Side-chain replacements in a nanobody against a Lokiarchaeota protein

The target, a FAS1-like dehydratase domain-containing protein from Candidatus Lokiarchaeota: MEPEEVKKNADFLVKNLAGKEVQGSATVNVRYKTLVGFAKVYGITDPKYVGPEEEGIIACHAFANNFTIKALYKLLLGMKLIQDGIERPFMLNVGKLLHGGQKYDWEGCVDVKPGDKLKIFAKWGKVWVVEKNMVLFAELFVSVKNQNSELVCKPTVIVAVRPGGY

The starting nanobody: QVQLQESGGGLVQAGGSLRLSCAASGTTDNISEMGWYRQAPGKEREFVAAINYFGFTDYADSVKGRFTISRDNAKNTVYLQMNSLKPEDTAVYYCAVIQLGGGEGEIFEYWGQGTQVTVSS

Predicted starting complex, target first:
């Protein structure tokens, strides 16, 4: 991709994404074995997180990394934009995708349990380019709700895309 | 700080295979991408392959189908399986790591010292 095209796409994205909702949602089905397996990788032994299925468990907070990140990036991979009257994908090359980290807000959130069906929604925050290397950075404000429309997690995610990926 | 240790280079006949390894140590939190670059004598350093935190890969056109990059997150180690090697693959191969900083979109790049790969005809 030529430098002029990279700059054109960067300028468009910086100007046009911030504050917009990502169209659609992603869905994650929560399974008992996935919750327990994940908690055990983190060395968790408390039966609240790793007990028998028939006794009921909840997800440890670290499990949010599992359902937020994969689902968010699937949503972004399917995202399309209108640039200069032409429909284009947001993500041109997923190999150029970088992950900058995430923070979680649990206030007002209910626990995640086996059998839950989670829906992930996202909204763009700040979008900027570091001109030294033309890497595009963006904040994503994520809302995760269960099948009863109860909030289970409010992640803020930093994503980055190298030139050629946007 | 991140320190990188490459291994696996050497001399091999055309058509042969080598496997490069690069282990990252130090402050390895938030390593977003690990990859390989190479520099042949008299040429500029060029991209070979990268793998991000999610396992998505990117390859230079010259190595697609012959090289495979993989990553072991538990060991903070990246591998480059190089098959069907050609004399034109002869170069010093450098491991590279991208770590994203906080706050303002900082990117930190760390480089290994390089390992020589020589492919004889």
């Amino acid at each position: 991709m030529e430098p002029e095209e990279v700059k054109k796409n960067a300028d468009f994205l910086v100007k046009n994404l911030a504050g917009k909702e990502v169209q659609g949602s992603a869905t994650v089905n929560v399974r008992y074995k996935t919750l327990v397996g994940f908690a055990k990788v983190y060395g968790i032994t408390d039966p609240k997180y790793v007990g028998p299925e028939e006794e009921g468990i909840i997800a440890c907070h670290a499990f949010a990394n599992n359902f937020t990140i994969k689902a968010l990036y699937k949503l972004l991979l399917g995202m399309k934009l209108i640039q200069d009257g032409i429909e284009r994908p947001f993500m041109l090359n997923v190999g150029k995708l970088l992950h900058g980290g995430q923070k979680y807000d649990w206030e007002g959130c209910v626990d995640v349990k086996p059998g839950d069906k989670l829906k992930i929604f996202a909204k763009w925050g700040k979008v900027w380019v570091v001109e030294k290397n033309m890497v595009l950075f963006a904040e994503l404000f994520v809302s995760v709700k269960n099948q009863n429309s109860e909030l289970v997690c409010k992640p803020t995610v930093i994503v980055a895309v190298r030139p050629g990926g946007y | 700080q991140v320190q990188l240790q490459e291994s696996g280079g050497g001399l091999v006949q055309a058509g042969g295979s080598l496997r490069l390894s690069c282990a990252a140590s130090g402050t390895t939190d938030n390593i977003s991408e690990m990859g390989w670059y190479r520099q042949a004598p008299g040429k500029e350093r060029e991209f070979v392959a990268a793998i991000n935190y999610f396992g998505f890969t990117d390859y230079a056109d010259s190595v697609k189908g012959r090289f495979t990059i993989s990553r072991d997150n538990a060991k903070n180690t990246v591998y480059l399986q190089m098959n069907s090697l050609k004399p034109e693959d002869t170069a010093v191969y450098y491991c590279a790591v991208i770590q994203l900083g906080g706050g303002e979109g900082e990117i930190f790049e760390y480089w290994g010292q390089g390992t020589q790969v020589t492919v004889s005809s």

The site centres on a target loop carrying Leu97, Leu98 and His99. Helices supply Tyr73, Leu77, Val94 and Lys96, strands supply Val135 and Phe137, and another loop holds Arg162. Numbering is sequential along each chain, not by an antibody scheme.

All structures and binding effects here are computed estimates, not measurements. Each step is compared with the parent sequence, the best design so far, and only predicted gains are carried forward.

1. What does S32A/F54W/I98V/I107L do? Binder Ser32 touches target Leu98 and hydrogen-bonds to the His99 backbone, while Phe54 lies against target Ile69, Tyr73, Leu97 and His99. Binder Ile98 grazes target Leu98, and Ile107 meets target Val135 and Phe137. The predicted effect is positive, making this the parent sequence. Trp54 adds target Leu98, and binder Phe56 reaches target Tyr73. Broader hydrophobic packing may outweigh the lost hydrogen bond and Val135 contact.

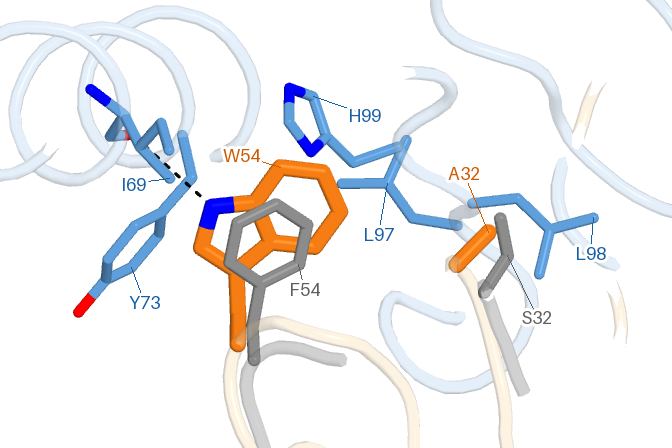
F54W and S32A near target Tyr73, Leu98 and His99, with old side chains gray, new ones orange and target residues blue. Throughout, dashed lines are the polar contacts of just the one model drawn; a bond that most other predictions lack is treated as absent in the text.

2. How does F56M/L100A/E104M fare? Binder Phe56 rests on target Tyr73 and Val94, Leu100 on target Leu98, Gly100, Phe137 and Ala160, and Glu104 brushes target Trp128. The result is a predicted loss, with no reliable pose. Trimming leucine to alanine may leave a hydrophobic gap.

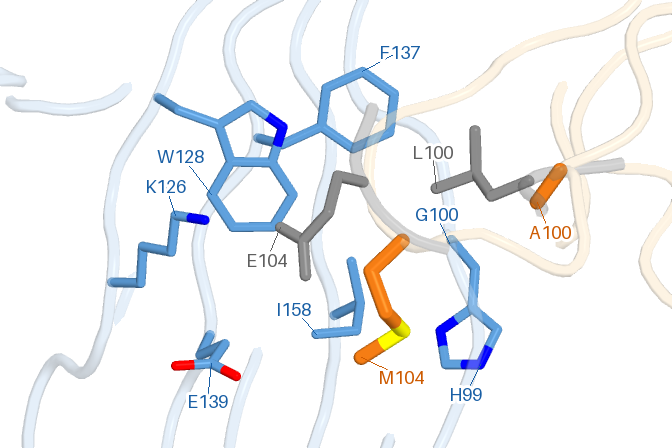
L100A and E104M near target Gly100, Trp128 and Phe137.

3. What follows from W54Y/F56L/E109K? The binder's two aromatic residues share target Tyr73, and Glu109 grazes target Arg162. This is predicted to impair binding severely, and the pose is uncertain. Both replacements near Tyr73 offer less nonpolar surface, and lysine may repel the arginine.

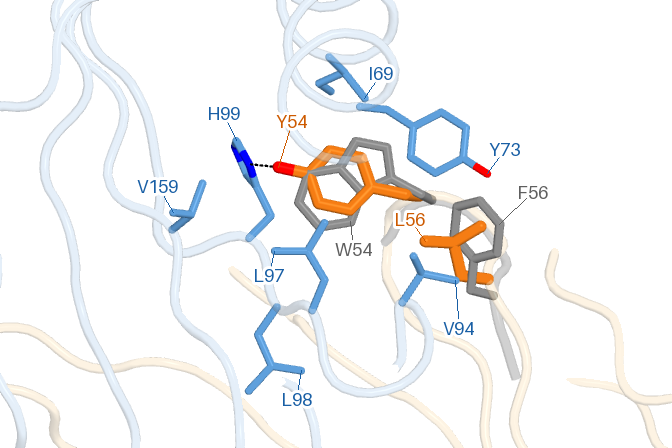
W54Y and F56L near target Tyr73, Val94 and Leu97.

4. What about D58G/E106L/L107S? Binder Asp58 forms a salt bridge with target Lys96, while Leu107 contacts target Phe137 and Glu106 skims it. A large predicted loss follows, without a dependable pose. Giving up both a charge pair and a hydrophobic contact is a plausible cause.

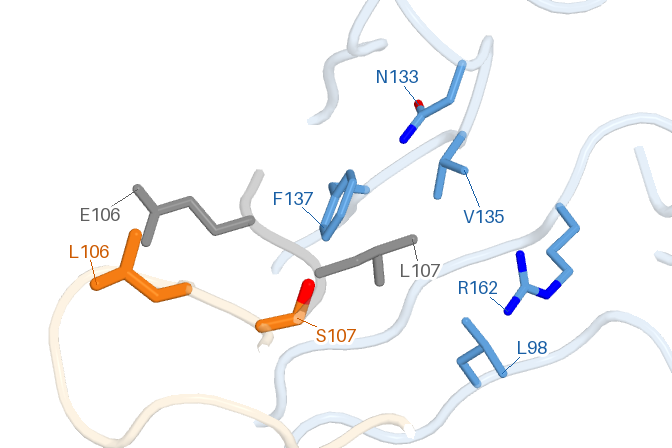
L107S and E106L near target Val135 and Phe137, overlaid on the parent's pose.

5. How does N30A/L107I compare? Binder Asn30 lightly touches target His99, Gly100 and Gly101, and Leu107 sits on target Phe137. The predicted effect is negative, and the placement is unclear. Isoleucine packed here in the starting design, so the contacts offer no obvious explanation.

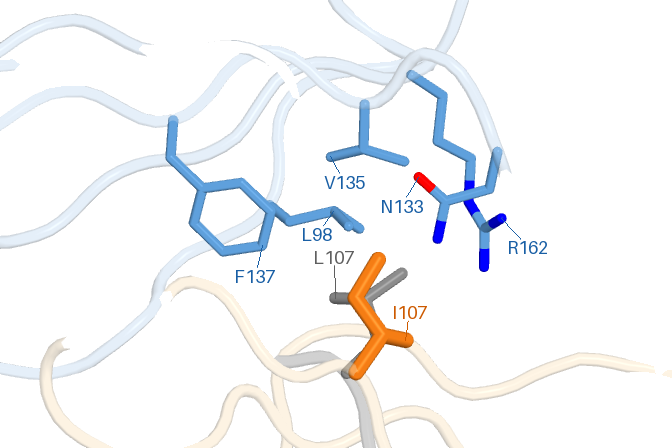
L107I near target Leu98, Val135 and Phe137.

6. What happens with N52D/T57K? Binder Asn52 hydrogen-bonds to the backbone of target Val94 and Leu97, and Thr57 brushes target Gly95. The pair is predicted to diminish binding sharply, leaving no trustworthy pose. Aspartate lacks asparagine's hydrogen-bond donor, which this backbone may need.

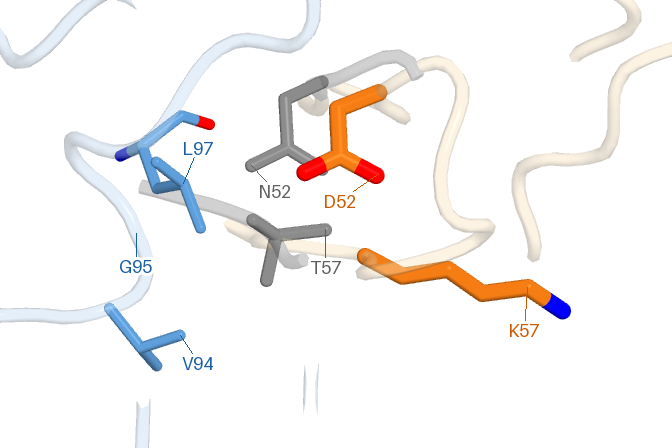
N52D and T57K near target Val94, Gly95 and Leu97.

7. Where does E33L/N52V/Y53R/L100F lead? Binder Glu33 touches target Leu98 and pairs with Arg162, and Tyr53 leans on target Ile69. Binder Asn52 holds the target backbone, while Leu100 sits by target Phe137. The predicted effect is strongly negative, with the pose unresolved. Leucine and valine cannot supply the salt bridge and hydrogen bonds, which may account for it.

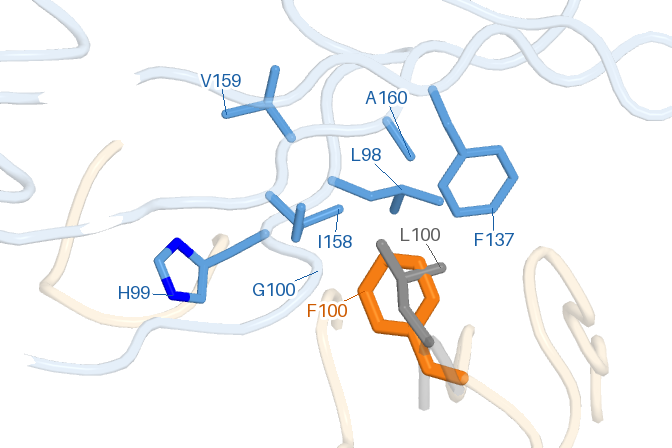
L100F near target Leu98, Phe137 and Ala160.

8. What does N30F/T57R/V98G bring? All three binder residues make glancing contacts: Asn30 with target His99 to Gly101, Thr57 with target Gly95, and Val98 with target Leu98 and Arg162. The predicted loss is large, and no convincing pose emerges. Such light contacts do not explain it, though glycine could loosen the base of CDR3.

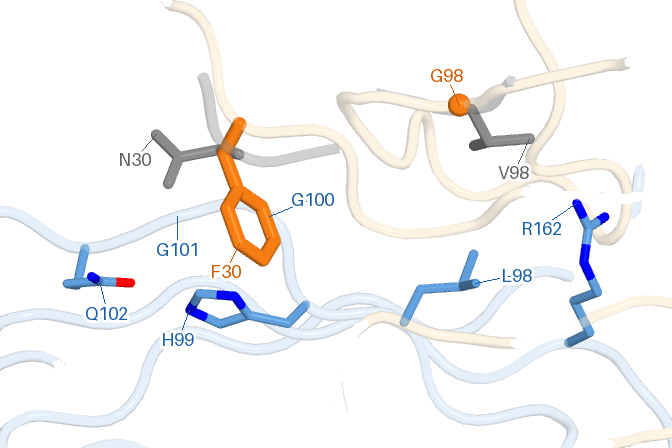
N30F and V98G near target Leu98, Gly100 and Arg162, overlaid on the parent's pose.

9. And N30I/D58L/G105L? Binder Asn30 borders the target's central loop, Asp58 pairs with target Lys96, and Gly105 skims target Trp128, Val130 and Phe137. These replacements are predicted to impair binding greatly, and the pose is doubtful. The salt bridge is again removed, and leucine may crowd the space glycine occupied.

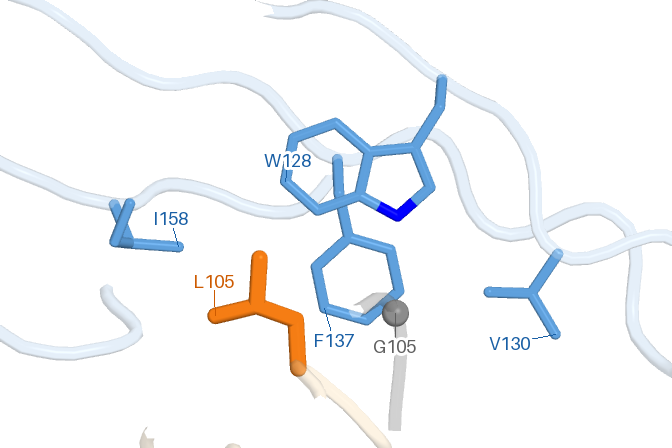
G105L near target Trp128, Val130 and Phe137.

10. What comes of Y53V/W54F? Binder Tyr53 touches target Ile69, while Trp54 spans target Ile69, Tyr73 and Leu97 to His99. This is predicted to improve binding and becomes the parent sequence. Val53 only grazes target His99, Phe54 lets go of target Leu98, and binder Phe56 and Leu100 lose target Tyr73 and Phe137 respectively. However, binder Asp58 now hydrogen-bonds to target Asn93 and presses against Gly95 and Lys96, suggesting a better fit on that side.

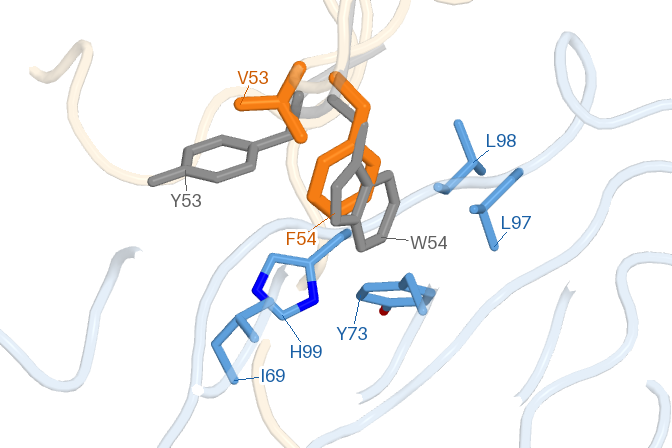
W54F and Y53V near target Ile69, Tyr73 and His99.

11. How does D58H/G105D turn out? Binder Asp58 engages target Asn93, Gly95 and Lys96, and Gly105 lies near target Trp128 and Phe137. The predicted effect is strongly negative, with no settled pose. Histidine cannot offer the lysine a negative charge, and aspartate may suit the hydrophobic strand surface poorly.

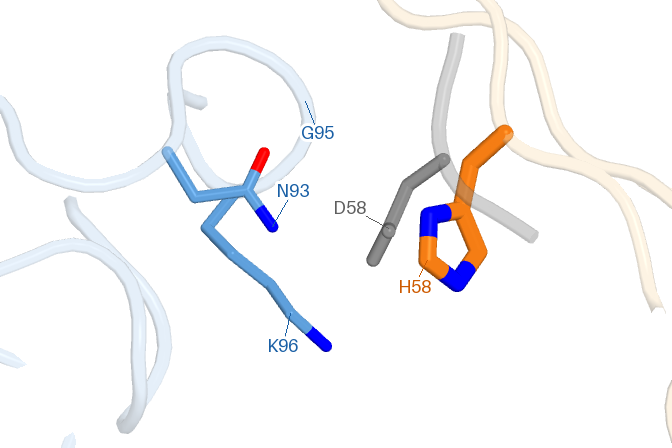
D58H near target Asn93, Gly95 and Lys96.

12. What is the effect of F54L/Q99R/G102Q? Binder Phe54 contacts target Ile69, Tyr73, Leu97 and His99, Gln99 has no consistent partner, and Gly102 brushes target Ile158. A predicted gain makes this the parent sequence. Leu54 keeps only target Tyr73 and Leu97, Arg99 finds no lasting contact, and Gln102 grazes target Lys103. These contacts leave the gain unexplained.

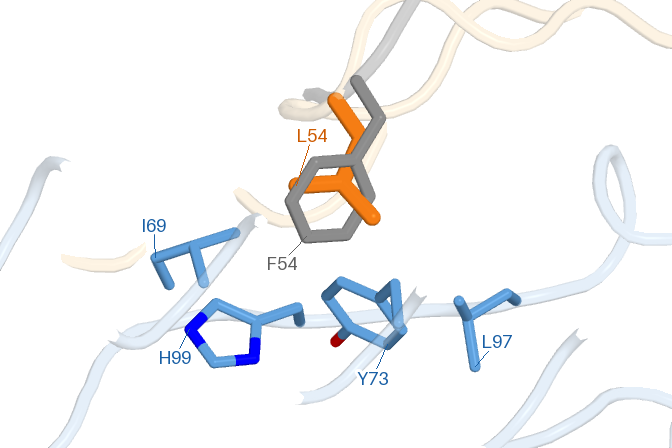
F54L near target Ile69, Tyr73, Leu97 and His99.

13. What does G103Y/E109I change? Binder Gly103 skims target Trp128, and Glu109 skims target Arg162. The step is predicted to diminish binding. Neither new side chain holds a steady contact, so loop flexibility and an acid near the arginine may be given up for nothing.

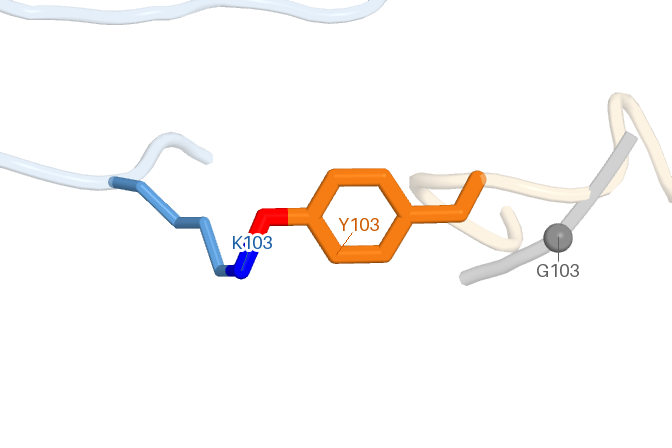
G103Y near target Lys103.

14. How does N30V/L54Q/F56L/G105V perform? Binder Asn30 rests on target Gly100, Leu54 on target Tyr73 and Leu97, and Phe56 on target Val94, while Gly105 borders target Trp128. The outcome is a large predicted loss with an unreliable pose. Polar glutamine may sit poorly in the hydrophobic patch, though any of the four could contribute.

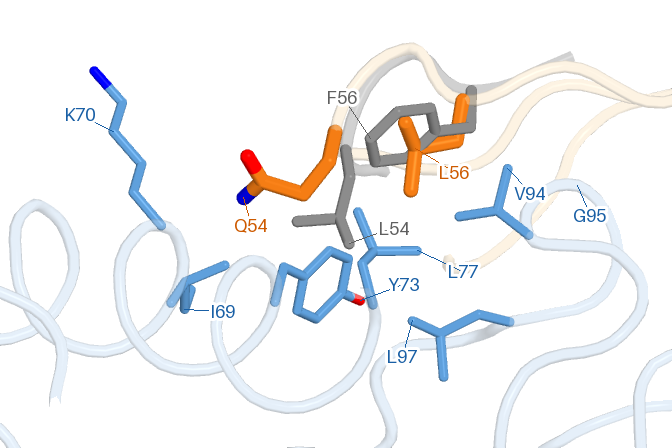
L54Q and F56L near target Tyr73, Val94 and Leu97.

15. What results from V53S/L54W/E104L? Binder Val53 touches target His99, Leu54 meets target Tyr73 and Leu97, and Glu104 grazes target Trp128. This is predicted to boost binding greatly and becomes the parent sequence. Trp54 covers target Leu72, Tyr73, Leu77, Leu97 and His99 and hydrogen-bonds to that histidine, while Ser53 bonds to its backbone. Binder Leu107 gains target Leu98, but Leu104 still only brushes Trp128. The neighbours at 53 and 54 probably help by combining wide packing with polar contacts.

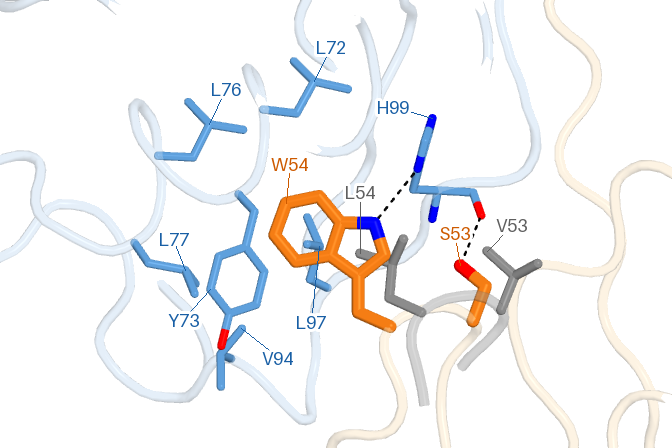
L54W and V53S near target Leu72, Tyr73, Leu77 and His99.

16. What about A32S/W54F/V98I/Q102L? Binder Ala32 contacts target Leu98 and His99, Trp54 fills the patch around target Tyr73, and Val98 grazes target Arg162. Binder Gln102 hydrogen-bonds to the backbone of target Gly101 and Ile158. The predicted effect is strongly negative. Phe54 misses target Leu72 and Leu77, and the hydrogen bonds from binder positions 53, 54 and 102 disappear. A new bond from Ser32 to the target His99 backbone and Leu104's new contacts with target Lys126 and Glu139 apparently cannot compensate.

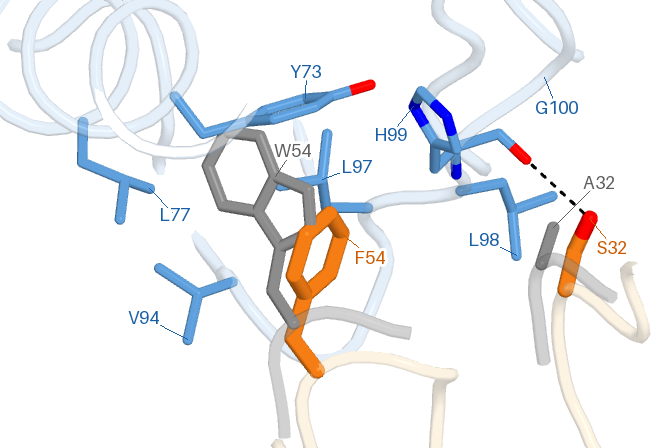
W54F and A32S near target Tyr73, Leu77 and His99.

17. What happens with A32I/W54Y/D58R/G105P? Binder Ala32 and Trp54 both touch target His99, Asp58 pairs with target Lys96, and Gly105 skims target Trp128, Phe137 and Ile158. Binding is predicted to be severely impaired, and no credible pose remains. Arginine may repel the lysine, and proline may distort CDR3.

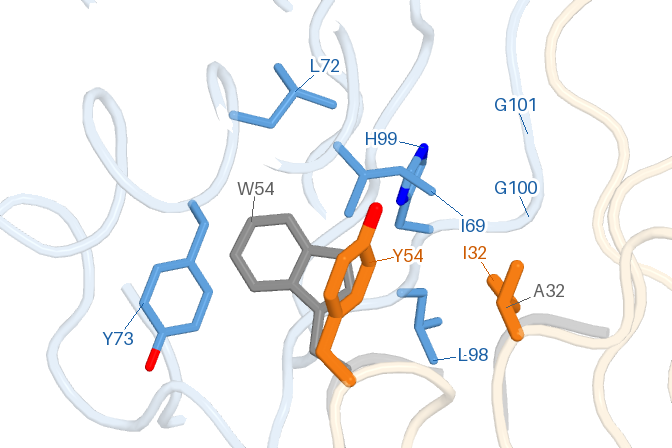
W54Y and A32I near target Tyr73, Leu98 and His99, overlaid on the parent's pose.

The best design comes from step 15, with a confidently modelled interface and a large predicted gain over the start. It carries S32A/Y53S/F54W/I98V/Q99R/G102Q/E104L/I107L.

Its sequence: QVQLQESGGGLVQAGGSLRLSCAASGTTDNIAEMGWYRQAPGKEREFVAAINSWGFTDYADSVKGRFTISRDNAKNTVYLQMNSLKPEDTAVYYCAVVRLGQGLGELFEYWGQGTQVTVSS

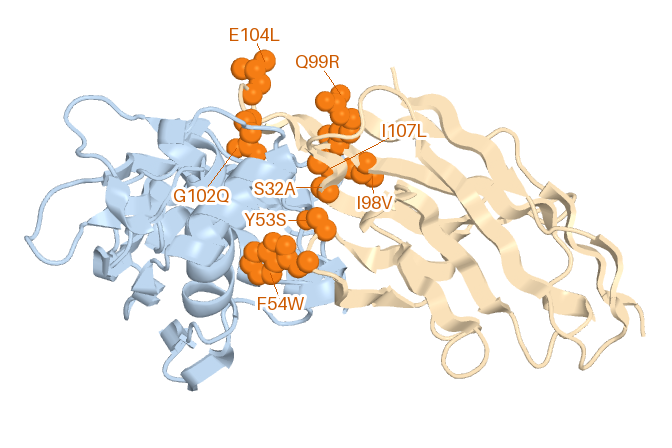
The final complex, with the target pale blue, the binder pale orange and side chains that differ from the start as orange spheres.

The predictions favor hydrophobic packing on both sides of the target's central loop. Binder Trp54 and Phe56 cover the helical patch around target Tyr73 and Leu77, while Ala32, Leu100 and Leu107 gather around target Leu98, the two leucines also reaching Phe137. Position 54 accepts phenylalanine or leucine in some settings, but the best design pairs tryptophan with Ser53.

They also favor hydrogen bonds to the target backbone from binder Asn52, Ser53 and Gln102, and acids at binder positions 33 and 58 facing target Arg162 and Lys96. Avoid removing those polar groups, putting tyrosine or glutamine at 54, shrinking the hydrophobic residues at 56, 100 and 107, or replacing binder Asn30 or Gly105. Because every step combines replacements, each of these single-position preferences remains an inference.